# Designing a minibinder against CopZ

The target is the copper chaperone CopZ from Niabella.

Target sequence: MKLIEVFKTNVLDKAAARELAKSLRRLFPGSKISFDLDDCDRILRIESPAPIDVRQVTFSLKTEGYRADVLH

Starting binder, the first template: DEIIESFRNLLEDFFEKGADPKEFLKGVLELMKEAKELAEEKGSKSVAYFLVKEFFNKAHSVDLDKYSEEEKKVILELVEEFNEFEKEIKKIQ

In silico complex, binder last:
Amino acid sequence: MKLIEVFKTNVLDKAAARELAKSLRRLFPGSKISFDLDDCDRILRIESPAPIDVRQVTFSLKTEGYRADVLH
Amino acid sequence: DEIIESFRNLLEDFFEKGADPKEFLKGVLELMKEAKELAEEKGSKSVAYFLVKEFFNKAHSVDLDKYSEEEKKVILELVEEFNEFEKEIKKIQ
């Protein structure tokens, strides 16, 4: 059964989301990554067969100038 | 917030306390409906996405062999329901 992590982000446009998703797929091979930019919190969803390191995700977005806060 | 707390209670009651599978299914479907309405009315999908995350992560954490056939049937039915729910949530503008 799959594992899911969900983050609130400040990613504003599709081009940025696409590039971030590309970077995140390299960090988490085999994961499915998507942004819902129609949502007011611009949700980042990561689906993986293995546990997801939340700190790695947060750091990856921060390096590109964005925030990611995991939903609790 | 009330939806999230009610959902956490439903998960605990079913997975940890052996609550009636039919009441669990009914309660979860009602909360999914409420979360979808919130997304449609206020544009905030975070509650809906939280329900998806919590269900799948809880289902992943348990040993299904410890549950009855009726309980497993409801869990698998909800897997299908949450997959469809998420597709619906993503389409909301």
């Amino acid at each position: 059964m799959k594992l899911i992590e969900v983050f609130k982000t400040n990613v504003l446009d599709k081009a940025a989301a696409r590039e971030l998703a590309k970077s995140l797929r390299r960090l988490f091979p085999g994961s499915k990554i998507s942004f819902d930019l129609d949502d007011c919190d611009r949700i980042l969803r990561i689906e993986s067969p293995a546990p997801i390191d939340v700190r790695q995700v947060t750091f990856s977005l921060k390096t590109e100038g964005y925030r990611a806060d995991v939903l609790h | 917030d009330e939806i999230i707390e009610s959902f956490r209670n439903l998960l605990e009651d079913f997975f940890e306390k052996g609550a009636d599978p039919k009441e669990f299914l009914k309660g979860v479907l009602e909360l999914m409906k409420e979360a979808k309405e919130l997304a449609e009315e206020k544009g905030s999908k975070s509650v809906a996405y939280f329900l998806v995350k919590e269900f799948f992560n809880k289902a992943h954490s348990v040993d299904l062999d410890k549950y009855s056939e009726e309980e497993k049937k409801v869990i698998l039915e909800l897997v299908e329901e949450f997959n469809e729910f998420e597709k619906e949530i993503k389409k909301i503008q």

All structures and binding effects described here are predictions; none has been measured.

## Helices 3 and 4 against the target's strands

Is binding impaired by the binder changes F56→W + A59→L?

Result: Yes, predicted binding is severely impaired. In the template's helix 3, F56 rests on target K2 and I4, and A59 on target M1. The variant cannot be placed reliably on the target. Both side chains grow, so crowding is a plausible cause.

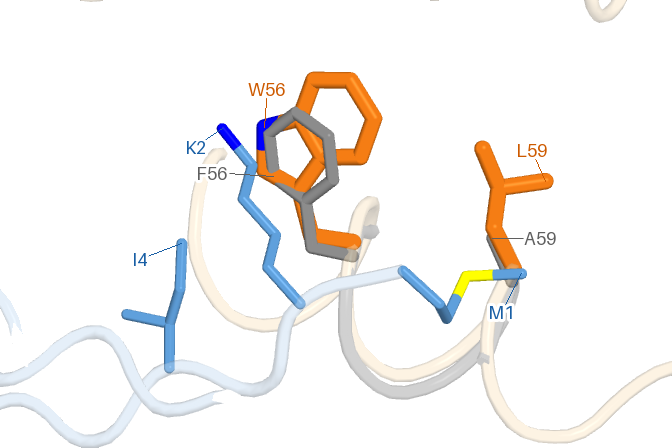
F56→W + A59→L beside target M1, K2 and I4, with old side chains in gray, new ones in orange and target residues in blue. These views use one predicted model apiece and draw its polar contacts as dashes; some don't hold up in repeat predictions, and the text doesn't count them.

Is binding gained or reduced with L64→F + E86→Y + I89→R?

Result: Sharply reduced in the prediction, with no dependable binding mode. Binder E86, on helix 4, forms a salt bridge with target R45 that neutral tyrosine cannot reproduce. Binder L64 and I89 only graze target M1 and D36, though replacing them may also matter.

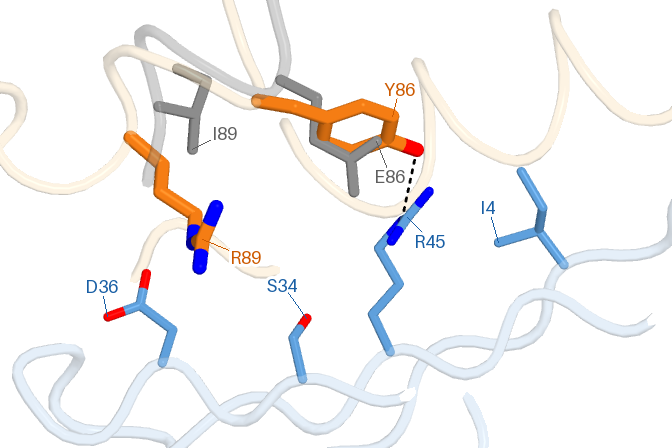
E86→Y + I89→R with target I4, S34, D36 and R45.

Which way does binding move with F56→H + N57→S + H60→F + E86→D?

Result: Steeply downward in the model, which finds no convincing complex. Binder N57 hydrogen-bonds to the backbone of target I4, while binder F56 and H60 cover the target's first few residues. Serine and aspartate may be too short to reach their partners, and histidine offers a less hydrophobic ring at 56.

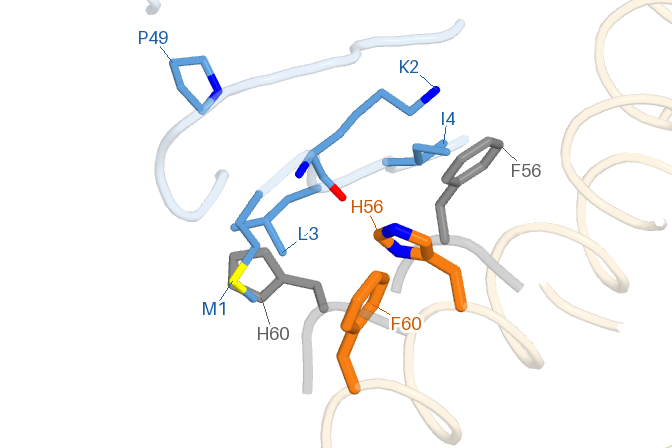
F56→H + H60→F with target M1, K2, L3, I4 and P49.

## The loop leading into helix 3

After G43→F + S44→W + K45→H + E86→S, does the binder hold the target more or less avidly?

Result: Far less avidly, by prediction, and its position becomes uncertain. The template's G43 makes a backbone hydrogen bond with target C40, and its K45 pairs with target D36. Bulky rings may distort the binder's loop, while mostly neutral histidine and serine give up the charges that suit target D36 and R45.

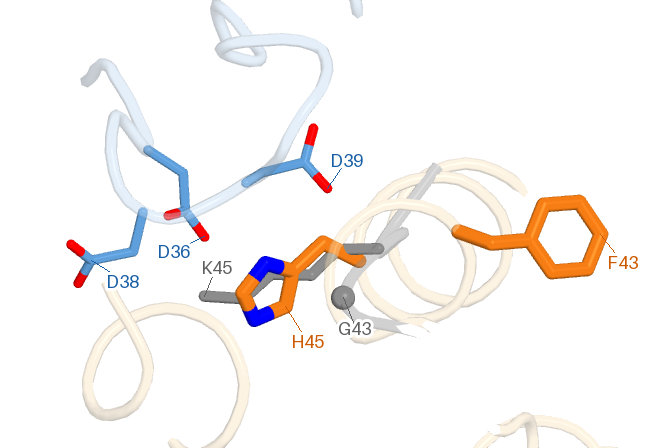
K45→H + G43→F laid onto the template's pose, with target D36, D38 and D39.

Does K45→H + F50→G + E86→W improve complementarity at the interface?

Result: No, computed binding is much worse, and no clear docking emerges. The charges at binder 45 and 86 are again removed. Glycine also deletes the ring that binder F50 lays against target L71 and H72, and may loosen helix 3.

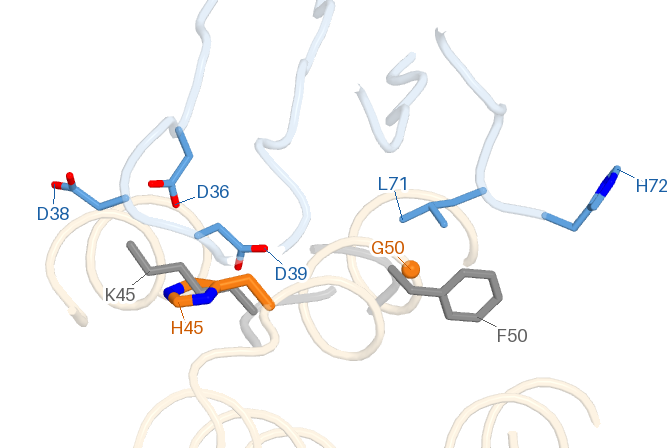
K45→H + F50→G with target D36, D38, D39, L71 and H72.

Good or bad for binding: G43→I + S44→V + F56→E?

Result: Very bad, according to the model, which cannot settle on an arrangement. Branched side chains may restrict the binder loop that meets target C40. Glutamate at 56 also puts a charge where a ring covered the hydrophobic target I4.

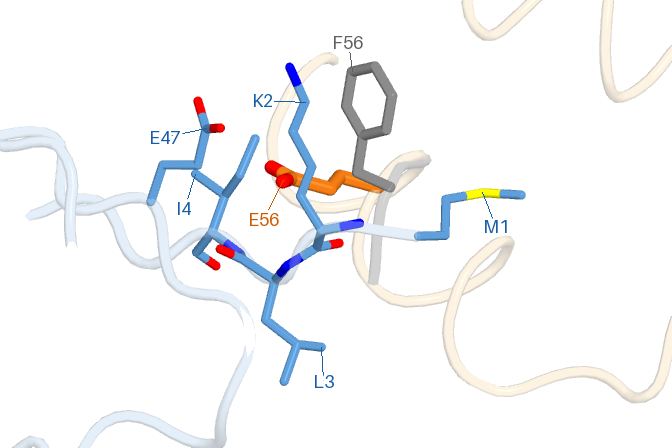
F56→E overlaid on the template's pose, with target M1, K2, L3, I4 and E47.

## Along the face of helix 3

Is binding impaired by Y49→D + H60→W + N83→Q?

Result: Yes, it is predicted to suffer heavily, leaving no trustworthy complex. Binder Y49 lies across target V6, D36 and I43 and hydrogen-bonds to D36; aspartate would offer less surface and could repel that acid. The other changes enlarge the residues facing target M1, K2 and L3.

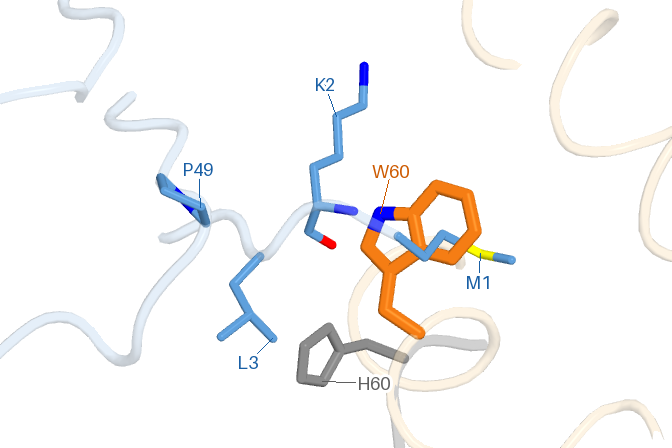
H60→W laid onto the template's pose, with target M1, K2, L3 and P49.

Is binding gained or reduced with F50→E + N57→Q + H60→S + K90→L?

Result: Greatly reduced in the computation, with the new contacts unresolved. The binder gives up rings at both ends of the target chain, F50 against L71 and H72, and H60 against M1 and L3. Glutamine may also fit the backbone of target I4 poorly. Binder K90 has only a glancing contact to lose.

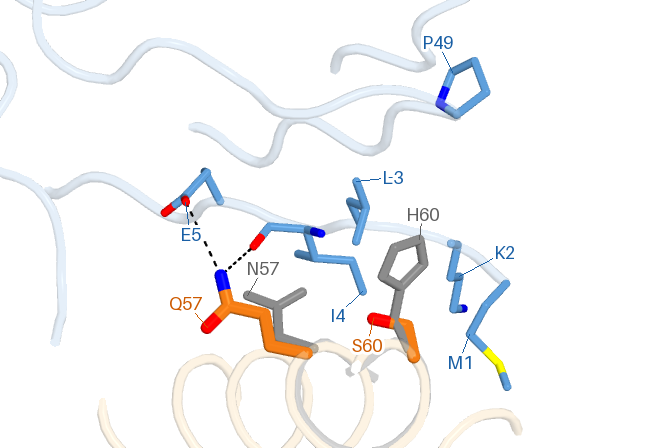
H60→S + N57→Q with target M1 through E5 and P49.

In which direction does K53→F + F56→D shift binding?

Result: Far downward, with no credible fit predicted. Binder K53 uses its whole length: the hydrocarbon stem lies on target I4 and V6, and the charged tip reaches target E5 and the backbone of L71. Phenylalanine cannot make those polar bonds, and aspartate at 56 is probably a poor cover for target I4.

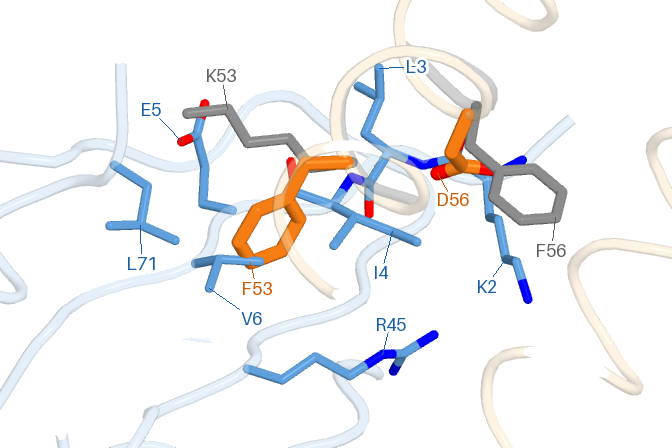
K53→F + F56→D overlaid on the template's pose, with target K2 through V6, R45 and L71.

## Helix 4 and the target's K2 and R45

After F56→L + E86→S + I89→M + Q93→I, is the target bound more or less avidly?

Result: Less avidly, the model suggests. Binder L56 still meets target I4 but no longer K2, and S86 loses target R45. Binder M89 still skims target D36, while I93 makes no lasting contact. Elsewhere, binder A59 and V79 leave target M1, and N83 loses its hydrogen bond to target K2. New contacts from binder S44 to target D41 and binder N57 to target I4 apparently do not compensate.

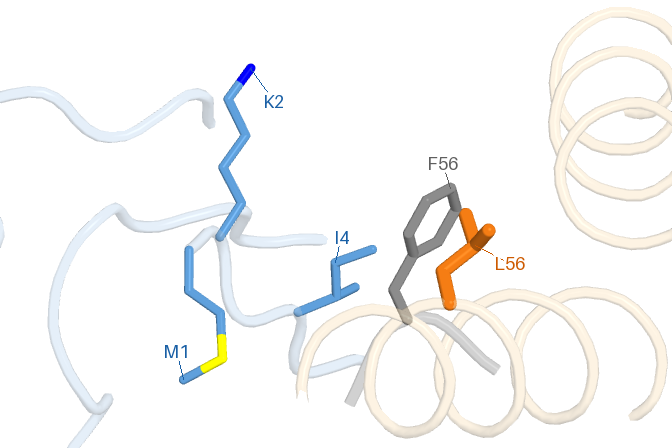
F56→L with target M1, K2 and I4.

Does S44→V + E86→Y make the interface more complementary?

Result: No, predicted binding worsens greatly, and the binder has no well-defined placement. Its S44 only brushes target D39, C40 and D41, so the lost charge opposite target R45 is the likelier cause. An effect of valine on the loop cannot be excluded.

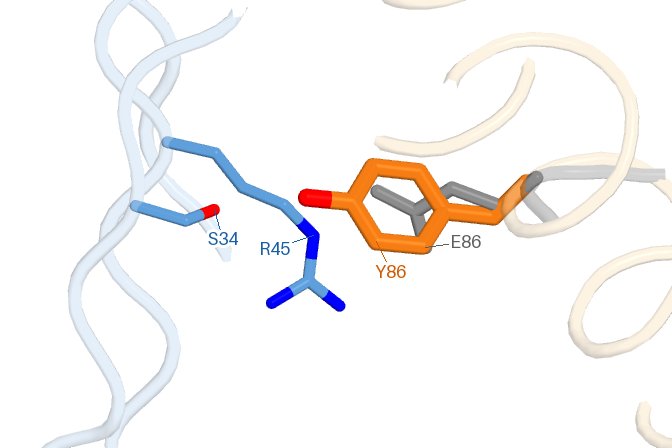
E86→Y laid onto the template's pose, with target S34 and R45.

Good or bad for binding: E80→K + N83→D?

Result: Good; predicted binding improves, and this variant becomes the template. The hydrogen bond from binder N83 to target K2 turns into a salt bridge with D83, which adds a complementary charge in nearly the same shape. Position 80 stays off the target, so D83 is the more obvious explanation, although it is not tested alone.

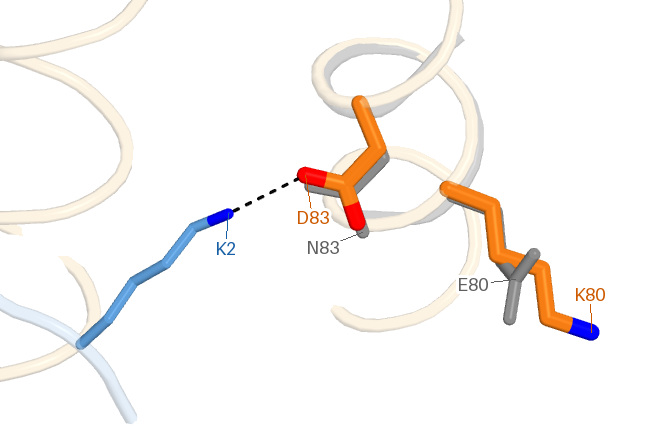
N83→D + E80→K with target K2.

## Around the target's N-terminal segment

Is binding impaired by F50→P + K53→Y + F56→V?

Result: Yes, drastically in the model, which yields no reliable complex. Proline is liable to kink helix 3, tyrosine cannot replace the salt bridge to target E5, and valine offers target K2 and I4 less surface than a ring.

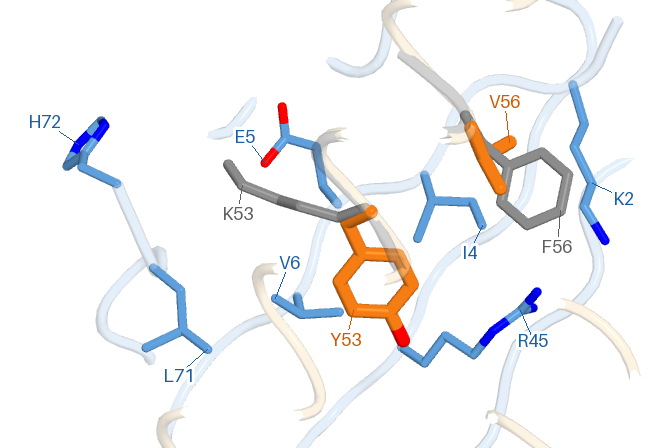
K53→Y + F56→V overlaid on the template's pose, with target K2, I4, E5, V6, R45, L71 and H72.

Is binding gained or reduced with G43→M + Y49→N + F56→I + I92→T?

Result: Much reduced, by prediction, with the docking left in doubt. The binder's rings over target I4, V6 and I43 give way to smaller side chains, and methionine may strain the loop facing target C40. Binder I92 has only marginal contact with target D38.

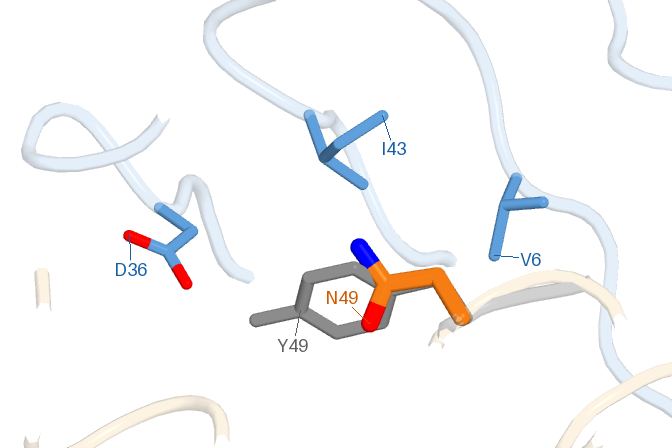
Y49→N laid onto the template's pose, with target V6, D36 and I43.

Which way does binding move with E54→A + L76→Y + V79→A?

Result: Upward; computed binding improves, making this the new template. Binder L76 has no stable contact, but Y76 reaches target M1, which A79 still touches. Aromatic rings pair well with methionine, and the smaller residue at 79 may make room. Binder A54 stays off the target, while binder S46 gains packing against target L71 and binder K53 against target E5.

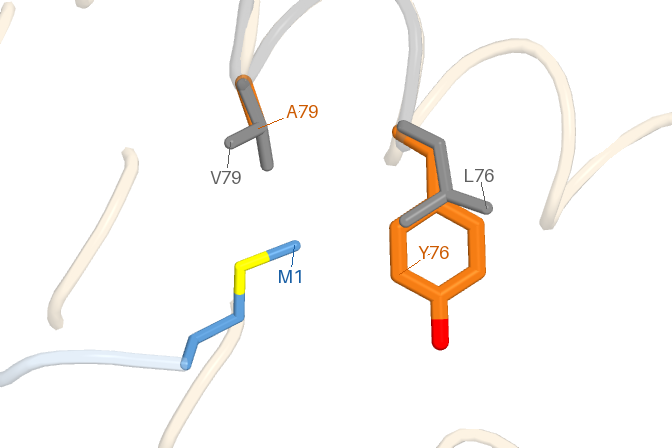
V79→A + L76→Y with target M1.

## The rim and the scaffold behind it

After L29→F + K58→R, does the binder hold on more or less avidly?

Result: Apparently neither; predicted binding is about the same, and the template is kept. These positions, on helices 2 and 3, do not engage the target before or after, and each keeps its chemical character.

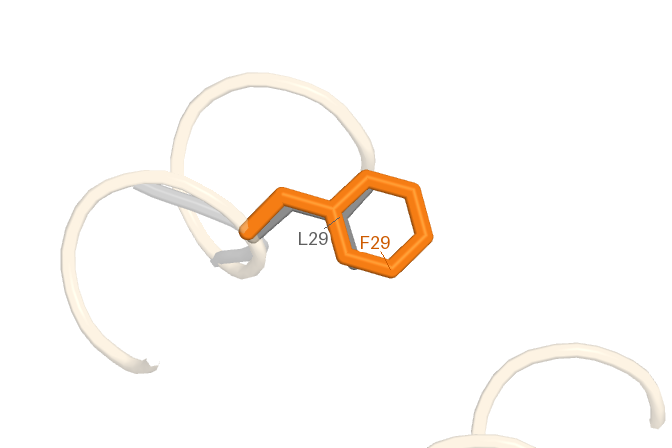
L29→F, with no target residue near enough to draw.

Does E30→K + V47→A + S61→D + E88→K improve the match with the target?

Result: Yes, modelled binding improves, and all these changes enter the template. The contacts do not explain why: none of these positions steadily touches the target, and binder H60 even loses a hydrogen bond to the backbone of target M1.

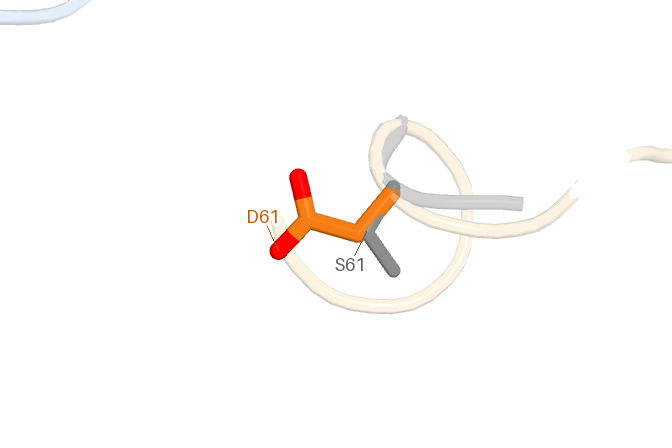
S61→D, with no target residue close enough to show.

Good or bad for binding: S44→K + S46→R?

Result: Bad; binding is predicted to weaken, so the template stands. Binder S46, at the start of helix 3, hydrogen-bonds to target D41. R46 keeps the contact with target L71 but loses that bond, and K44 merely grazes target D39 and C40. Neither forms a salt bridge, suggesting that a well-placed hydroxyl is worth more here than extra positive charge.

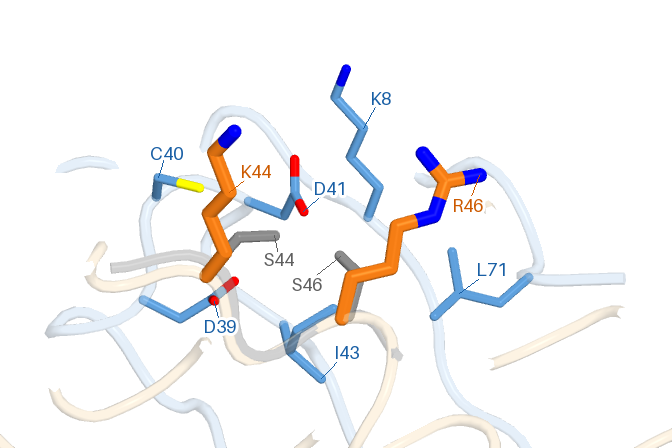
S46→R + S44→K with target K8, D39, C40, D41, I43 and L71.

Is binding impaired by L29→F + L38→V + K72→R + E77→D?

Result: Not at all; predicted binding is enhanced, and the variant becomes the template. These positions on helices 2 and 4 make no persistent target contact before or after, so any effect is presumably indirect. L29→F also appears in the earlier neutral variant and cannot be credited on its own.

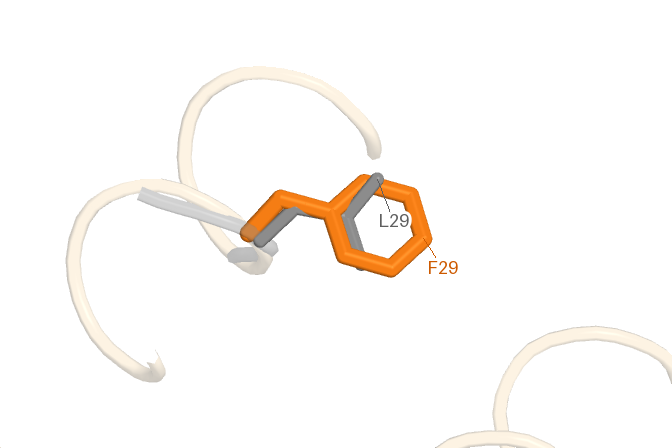
L29→F in this variant, with no target residue within drawing range.

## What CopZ wants from a binder

That last template is the best design overall, with a confidently modelled interface and far better predicted binding than the start. It carries L29→F + E30→K + L38→V + V47→A + E54→A + S61→D + K72→R + L76→Y + E77→D + V79→A + E80→K + N83→D + E88→K.

Final sequence: DEIIESFRNLLEDFFEKGADPKEFLKGVFKLMKEAKEVAEEKGSKSAAYFLVKAFFNKAHDVDLDKYSEEERKVIYDLAKEFDEFEKKIKKIQ

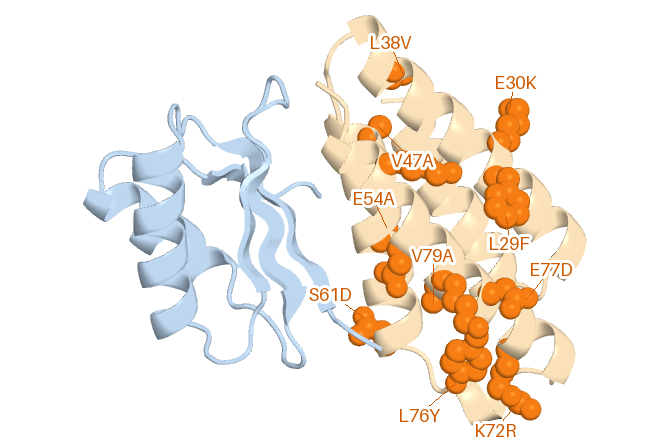
The whole final complex, with the target in pale blue, the binder in pale orange and side chains that differ from the start as orange spheres.

The predictions favor keeping the aromatic face of binder helix 3: Y49 on target V6, D36 and I43, F50 on target H72, F56 on target K2 and I4, and H60 on target M1 and L3. Among these rings, binder K53 supplies a long, positive side chain for target E5, and N57 a short amide for the backbone of target I4. Small binder residues at 59 and 79 and a tyrosine at 76 complete the surroundings of target M1.

Around that core, they favor matched charges, with binder K45 opposite target D36, binder D83 opposite target K2 and binder E86 opposite target R45. Hydrogen bonds line the edge, from binder G43 to the backbone of target C40, S46 to target D41, and R8 to the backbone of target H72. Binder K90 ends up near the like-charged target R45, a possible mismatch.

The predictions disfavor variants that replace the helix 3 rings, remove the paired charges or add bulk at binder positions 43, 44 and 46. Every variant that alters F56 or E86 fares worse, although changes always come in groups, so no single residue's share is established. What they reward is an intact core, with refinements at its edge and in the scaffold behind it.